Fitting a nanobody to a CopG family regulator

A surface that mixes oily side chains with polar and charged ones poses a chemical problem: a binder must cover the oily parts without stranding polar groups away from water. The target here, a CopG family transcriptional regulator from Thioclava, or possibly one domain of it, offers such a surface.

The target sequence: MSVTVTHKRDSVLMRRILEIGEDQIPAQIIAMRREKTLSKLMAEINASVLSDSTEERARAQAALDRLGFL

The starting nanobody: QVQLVESGGGLVQAGGSLRLSCAASGRTSNIYTMGWFRQAPGKEREFVAAIALYDGSTYYADSVKGRFTISRDNAKNTVYLQMNSLKPEDTAVYYCAAVELYRNGNGRVELDNYWGQGTQVTVSS

Predicted complex (target, then binder):
């Protein structure tokens, strides 16, 4: 259960979603769609939900929560 | 309370193909993602492929892109891994995984992970 050795180095998109205010999320989604980075964010989240790393799963969980998923 | 049952593993020569299946049963209405991991002897378990059930988006490890295809059968909560152009380094136990996503009583998102027991894939040279 080694979890972090091959971890992606930079997750700027996920960090941005986790750090901004909740009221800013809709505007950020629009910006990411315009920049064509929303699909990249979702790919990062979806890889992280299956990760062996508890920290990566927790970040993905938090991102999904903030994005209003469900 | 999700059970995952893999099938389709076996012995195949290099260059050959196999198709793995993973059937989910039990409380399946909240499954967000299903996918495949593999573990070779003496190595860490590694991600292979996943499919997001909400929109069918697929994701692959770089080592399998172009050779493996993940797909689903919506009616049965079943995913498949079509493995083509197999190499000896693909030899591993392949595990099906599922992620359940739901909101708890506090309104927060929760993830629950489920794993199958694995199916052996052996690729001979």
């Amino acid at each position: 259960m080694s979890v972090t050795v091959t971890h992606k180095r930079d997750s700027v998109l996920m960090r941005r979603i986790l750090e901004i205010g909740e009221d800013q999320i809709p505007a950020q989604i629009i910006a990411m769609r315009r920049e064509k980075t929303l699909s990249k964010l979702m790919a990062e989240i979806n890889a992280s939900v299956l990760s062996d790393s508890t920290e990566e799963r927790a970040r993905a969980q938090a991102a999904l929560d903030r994005l209003g998923f469900l | 309370q999700v059970q995952l049952v893999e099938s389709g593993g076996g012995l195949v020569q290099a260059g050959g193909s196999l198709r793995l299946s993973c059937a989910a049963s039990g409380r399946t209405s909240n499954i967000y993602t299903m996918g495949w991991f593999r573990q070779a002897p003496g190595k860490e378990r590694e991600f292979v492929a996943a499919i997001a059930l909400y929109d069918g988006s697929t994701y692959y490890a770089d080592s399998v892109k172009g050779r493996f295809t993940i797909s689903r059968d919506n009616a049965k909560n079943t995913v498949y891994l079509q493995m083509n152009s197999l190499k000896p380094e693909d030899t591993a136990v392949y595990y099906c995984a599922a992620v359940e996503l739901y909101r708890n009583g506090n309104g927060r998102v929760e993830l629950d992970n489920y794993w199958g027991q694995g199916t052996q894939v052996t690729v001979s040279s």

All structures and binding effects here, however plausible, are computed predictions rather than measurements. Numbering runs sequentially along each chain, not by an antibody scheme. Every mutation is in the binder, and each round modifies the incumbent, the best design so far.

Does Thr33Phe + Glu110Arg damage the interface? No, predicted binding improves greatly. The starting design has no reliable pose, but now Phe33, in the binding loop CDR1, rests against the target's Asn46, Val49 and Leu50, while Arg110 in CDR3 grazes the target's Gln61. A ring plausibly suits that largely oily helical patch, though this round cannot divide the credit. Both mutations are carried forward.

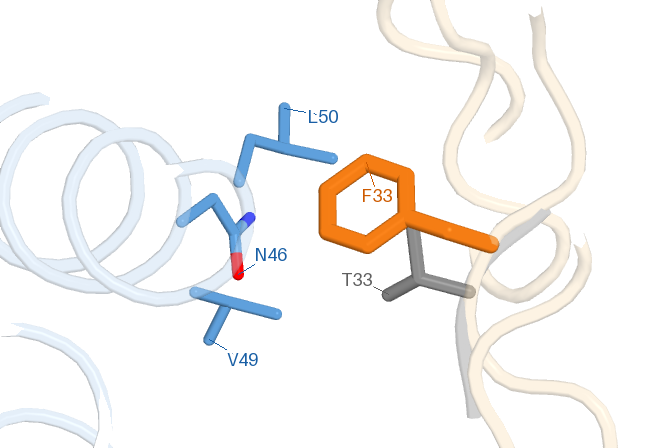
Thr33Phe beside the target's Asn46, Val49 and Leu50, with the old side chain gray, the new one orange and target residues blue. The close-ups each come from a single predicted structure, whose polar contacts are dashed; some don't hold up in repeat predictions, and the text doesn't count them.

Does Leu101Trp undermine what the incumbent does well? Yes, modelled binding falls sharply. Leu101 in CDR3 lies against Phe69 and Leu70 at the target's tail, whereas the tryptophan variant finds no dependable pose. The double ring may be too bulky, and leucine stays.

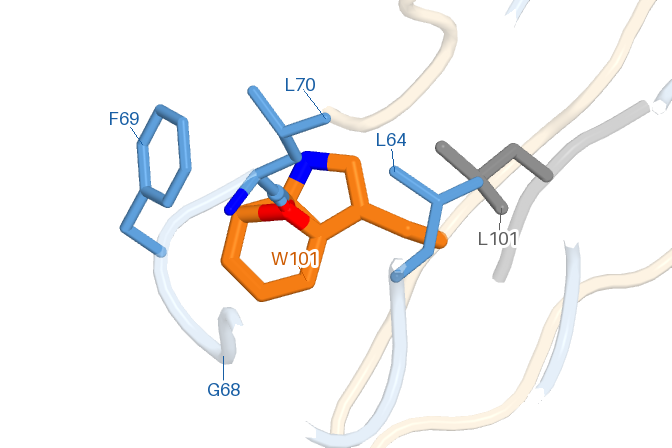
Leu101Trp near the target's Leu64, Gly68, Phe69 and Leu70.

Can Leu101Ile be ordered without fear of losing binding? No, binding likely drops. Isoleucine keeps the target's Leu70 but trades Phe69 for Leu64. The binder's Val109 gains Leu70, while its Tyr32 stops packing against Asn46 and Phe69. Isoleucine is leucine's size but branches nearer the backbone, so shape appears to matter. The mutation is dropped.

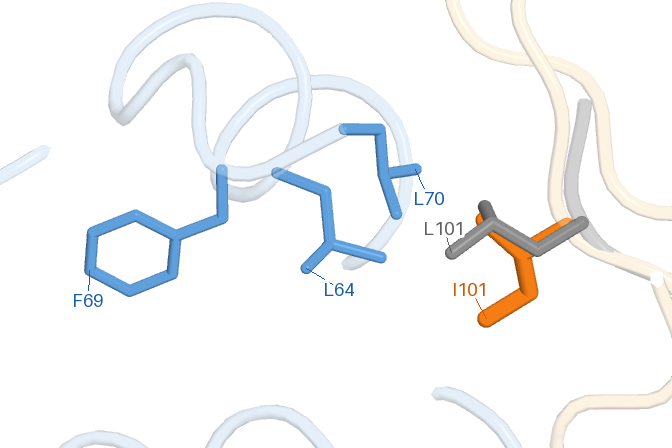
Leu101Ile with the target's Leu64, Phe69 and Leu70.

What is the verdict on Phe33Pro? Unfavorable: much weaker predicted binding. The ring that covers the target's Asn46, Val49 and Leu50 is gone, and no convincing pose remains. Proline offers little reach and constrains the backbone, either of which could hurt. Phe33 stays.

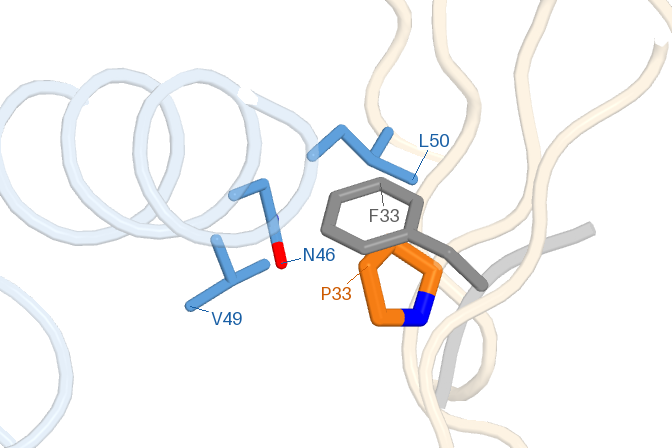
Phe33Pro beside the target's Asn46, Val49 and Leu50.

Does Leu101Trp + Asn104Asp retain, exceed or fall short of the incumbent's binding? It is predicted to fall far short, and is discarded. Asn104 in CDR3 has no lasting target contact to lose, and the variant has no reliable pose. Tryptophan alone already does this, so we learn only that aspartate does not rescue it.

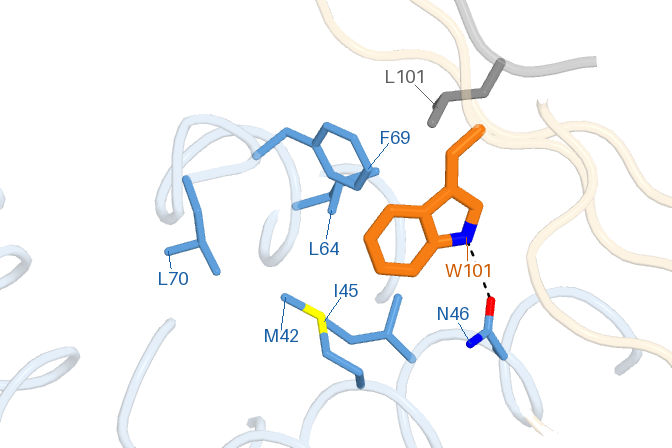
Leu101Trp amid the target's Met42, Ile45, Asn46, Leu64, Phe69 and Leu70.

Is binding tighter, looser or the same with Tyr59Gln? Much looser, by prediction. Tyr59 in CDR2 bridges the target's strand, at Val3 and Val5, and its helix, at Asn46 and Leu50, also hydrogen bonding to Asn46. Glutamine touches only Ala43. The binder's Phe47 and Ala50 also lose the target's Leu50, and new contacts elsewhere do not compensate. Tyrosine stays, its broad ring and polar tip apparently suiting this mixed surface.

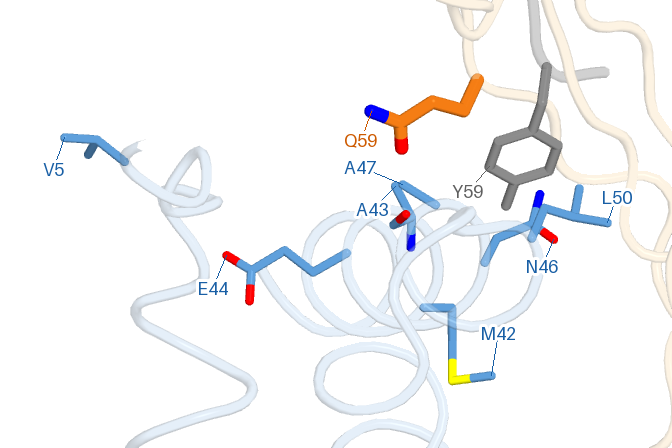
Tyr59Gln among the target's Val5, Met42, Ala43, Asn46 and Leu50.

Does Tyr54Leu harm the interface? Yes, binding likely suffers badly. Tyr54 in CDR2 hydrogen bonds to the target's Asn46, while leucine makes no stable contact. The shorter, nonaromatic side chain may simply not reach, so tyrosine remains.

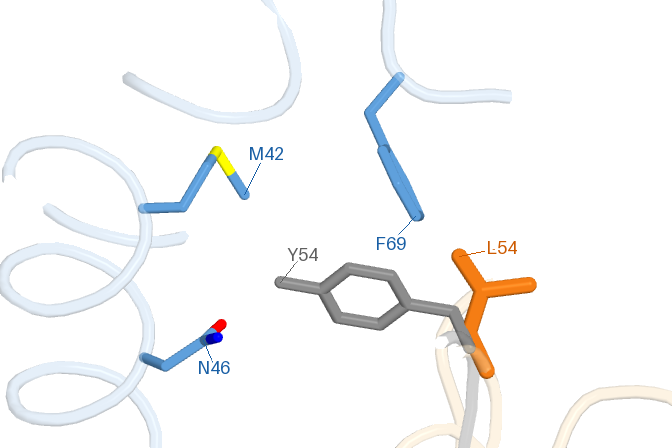
Tyr54Leu near the target's Met42, Asn46 and Phe69.

Does Asn113Arg undercut the incumbent's strengths? No, it builds on them, with better predicted binding. Asn113 in CDR3 hydrogen bonds to the target's Arg57. Arginine instead forms a salt bridge with the target's Asp52, hydrogen bonds to the Ser51 backbone and lies against Arg57. The binder's Val99 also gains the target's Val49, and its Leu111 gains Ala60 and Leu64. These gains seem to outweigh having two positive charges close together, and Arg113 joins the incumbent.

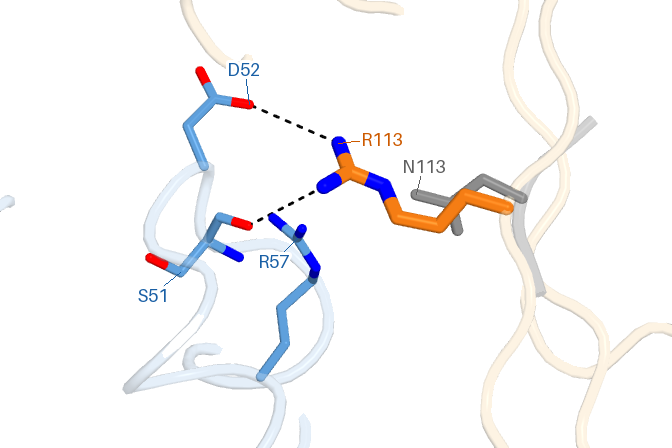
Asn113Arg with the target's Ser51, Asp52 and Arg57.

Is Leu101Trp safe to order on this updated incumbent? No, expected binding drops steeply. Leucine's contacts with the target's Phe69 and Leu70 again give way to an unresolved pose. Arg113 apparently cannot offset a poor fit here, and leucine is kept.

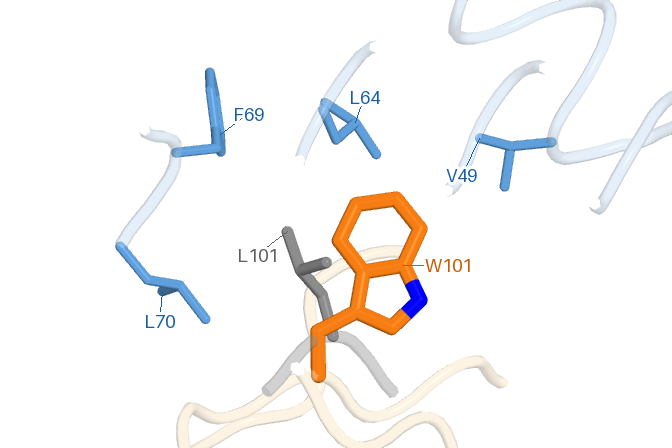
Leu101Trp laid onto the earlier design's pose, near the target's Val49, Leu64, Phe69 and Leu70.

What is the binding verdict on Phe33Arg? Unfavorable: far weaker in the model, with no trustworthy pose. Arginine would put a flexible, charged group where phenylalanine covers the target's Asn46, Val49 and Leu50, none of which can neutralize it. That probably explains the loss, and Phe33 stays.

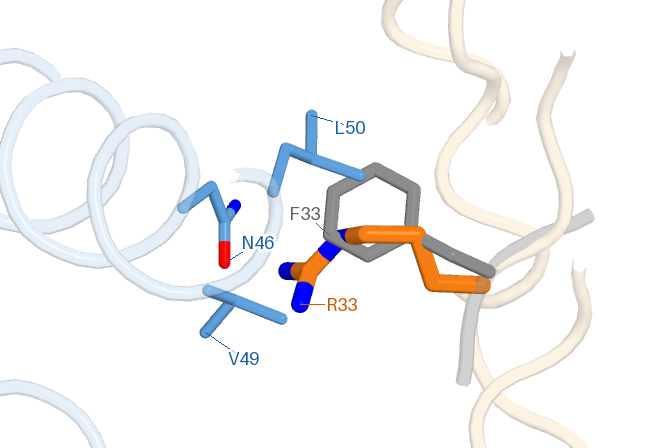
Phe33Arg laid onto the earlier design's pose, by the target's Asn46, Val49 and Leu50.

Does Arg108Lys match, beat or trail the incumbent? It roughly matches it in predicted binding. Arg108 in CDR3 forms a salt bridge with the target's Asp65, which lysine only brushes, and the binder's Leu111 loses the target's Ala60. This particular bridge seems dispensable, at least while the positive charge remains. With no gain, arginine stays.

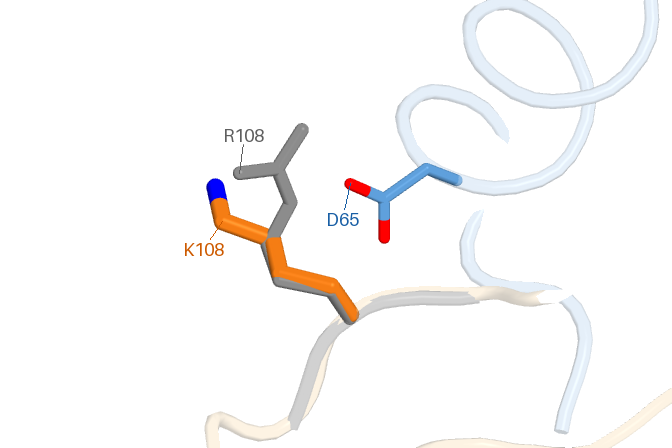
Arg108Lys beside the target's Asp65.

Tighter, looser or the same with Phe33Tyr + Val109Phe? Predicted to be far looser. Phe33 covers its usual helical patch and Val109 in CDR3 sits against the target's Leu64 and Asp65, but the variant settles into no reliable pose. The added hydroxyl, the added ring or both could crowd the interface. Neither is kept.

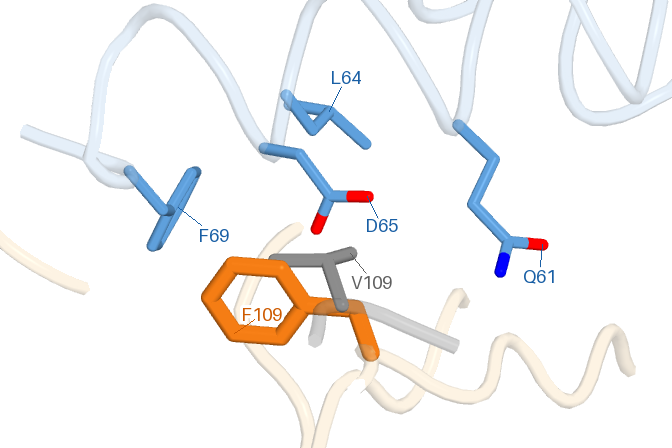
Val109Phe near the target's Gln61, Leu64, Asp65 and Phe69.

Does Leu101Gly damage the interface? Yes, binding is expected to suffer greatly. With no side chain to meet the target's Phe69 and Leu70, the pose shifts. Some new contacts form, but the binder's Tyr32 and Phe33 lose the target's Val49, and its Phe47 loses Leu50. Leucine remains, and seems to help position the whole binder.

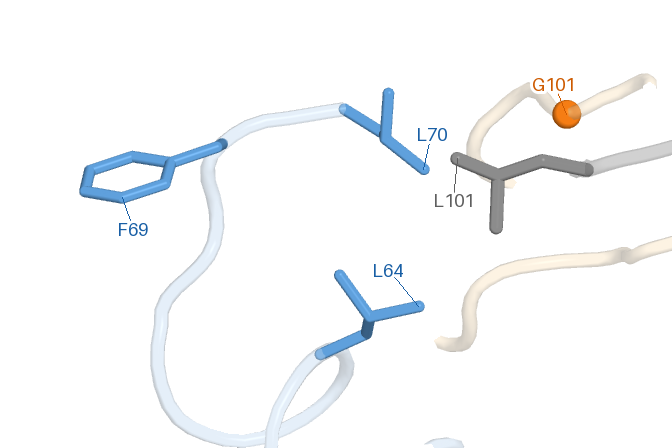
Leu101Gly with the target's Leu64, Phe69 and Leu70.

Does Tyr32Asp + Phe33Leu undermine the incumbent? Yes, severely, according to the prediction. Tyr32 in CDR1 hydrogen bonds to the target's Asn46 and packs against it, Val49 and Phe69, next to Phe33's patch. With both rings replaced, no credible pose emerges. Lost surface and a charge near oily residues are plausible causes, but blame cannot be split. Both mutations are discarded.

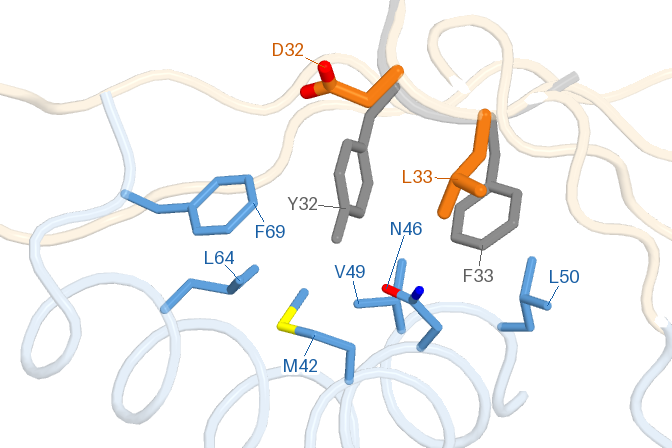
Tyr32Asp + Phe33Leu laid onto the earlier design's pose, near the target's Met42, Asn46, Val49, Leu50, Leu64 and Phe69.

Can Ala52Asn be ordered without worry about binding? Yes, binding is predicted to improve. The binder's Ala52, in CDR2, has no persistent target contact, and asparagine only skims the target's Asn46. Meanwhile the binder's Tyr32 loses the target's Val49, and its Tyr54 loses the hydrogen bond to Asn46. These contacts do not explain the gain, but Asn52 is carried forward.

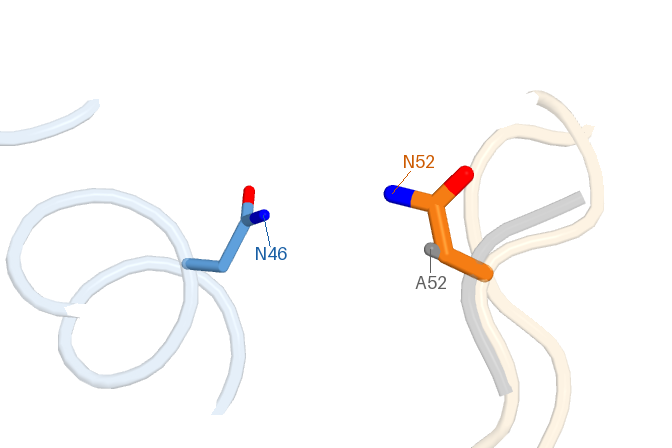
Ala52Asn next to the target's Asn46.

What is the verdict on Phe33Thr + Asn52Ala? Unfavorable: much weaker computed binding, so neither reversion is kept. Threonine still meets the target's Val49 and Leu50 but misses Asn46, which either residue at binder position 52 merely grazes. Contacts rearrange elsewhere, with the binder's Phe47 and Ala50 losing Leu50. Asn52Ala alone would restore the previous incumbent, a smaller step down, so losing the ring probably adds to the damage.

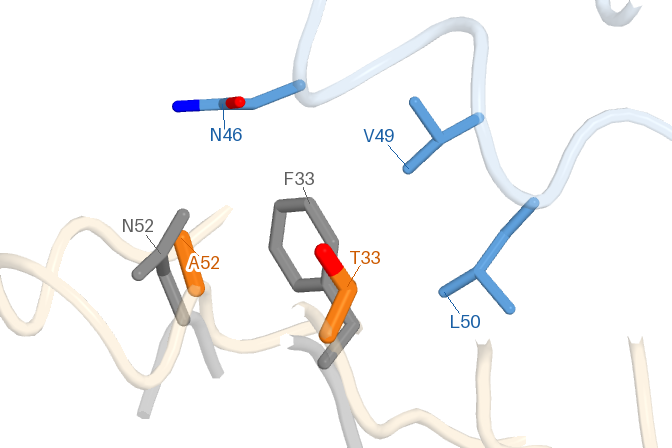
Phe33Thr + Asn52Ala with the target's Asn46, Val49 and Leu50.

Does Leu101Phe retain, exceed or fall short of the incumbent's binding? It falls far short in the model. Like isoleucine, phenylalanine touches the target's Leu64 and Leu70 but loses Phe69. Smaller, larger and differently branched replacements have all fared worse, suggesting a close fit for leucine, which stays.

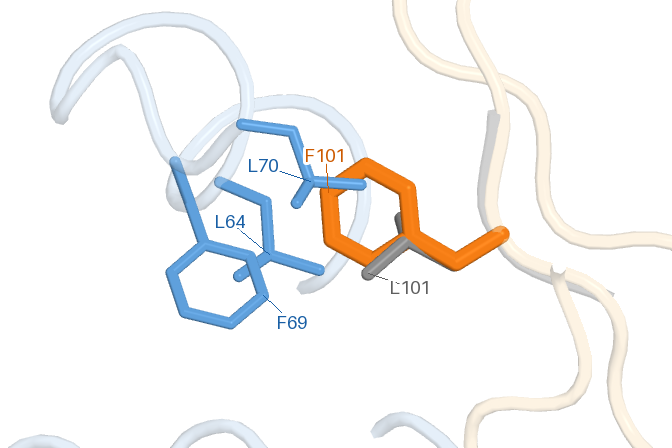
Leu101Phe with the target's Leu64, Phe69 and Leu70.

Does Tyr102Phe make binding tighter, looser or the same? About the same, as predicted by the model. Either ring at this CDR3 position only brushes the target's Leu70, so the hydroxyl appears to contribute little. A backbone hydrogen bond appears between the binder's Asp62 and the target's Val5, without evident benefit. The incumbent stands.

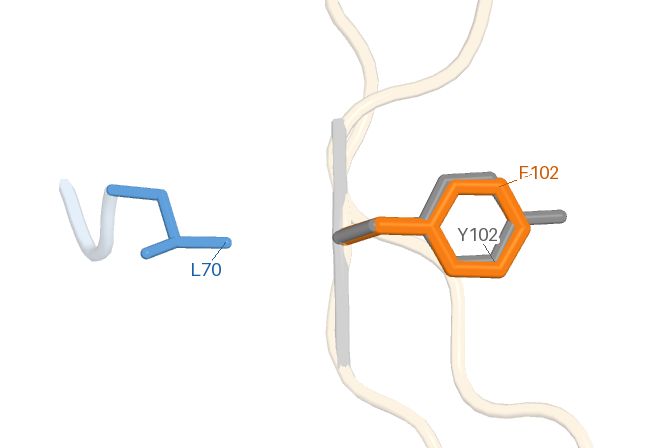
Tyr102Phe near the target's Leu70.

Does Tyr54Pro hurt the interface? Yes, binding likely suffers heavily. In this incumbent Tyr54 leans on the target's Phe69, while proline makes no lasting contact. The binder's Arg103 also loses its hydrogen bonds to the backbone of the target's Phe69 and Leu70, and its Leu111 loses Ala60. Tyrosine stays. Since Ala52Asn removes its hydrogen bond without net harm, its reach and ring may matter more than that bond.

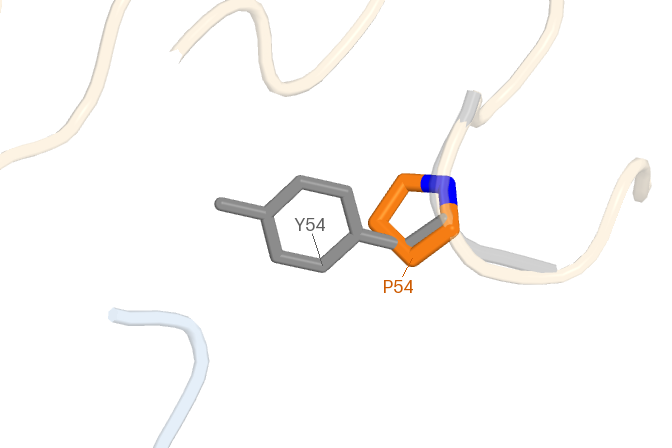
Tyr54Pro, with the old binder laid onto the new pose and no target residue close enough to draw.

The best design carries Thr33Phe + Ala52Asn + Glu110Arg + Asn113Arg. It has a confidently modelled interface and far better predicted binding than the start.

Its sequence: QVQLVESGGGLVQAGGSLRLSCAASGRTSNIYFMGWFRQAPGKEREFVAAINLYDGSTYYADSVKGRFTISRDNAKNTVYLQMNSLKPEDTAVYYCAAVELYRNGNGRVRLDRYWGQGTQVTVSS

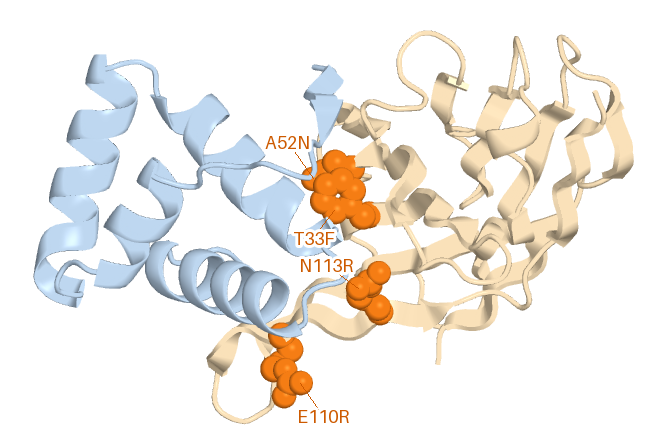
The whole final complex, with the target pale blue, the binder pale orange and side chains that differ from the start as orange spheres.

The predictions favor a binder that covers the target's Asn46, Val49 and Leu50 with aromatic rings: phenylalanine at binder position 33 and tyrosine at 59, alongside Tyr32. At the target's tail they favor leucine at 101, against Phe69 and Leu70, and tyrosine at 54, against Phe69. They also favor arginine at 113, paired with the target's Asp52, and, for unclear reasons, asparagine at binder position 52. Arg110's own contribution is unresolved.

Other modelled contacts go untested individually. The binder's Thr58 and Tyr60 form backbone hydrogen bonds with the target's N-terminal stretch, its Arg45 and Arg103 form salt bridges with the target's Asp52 and Asp65 respectively, and its Val109 and Leu111 cover the target's Leu64.

Lysine at binder position 108 and phenylalanine at 102 appear tolerated. The predictions argue against changing the size or branching of Leu101, putting proline or arginine at 33, or giving up the rings at 54 and 59. Against this target, they favor side chains that match its oily patches in shape as well as chemistry.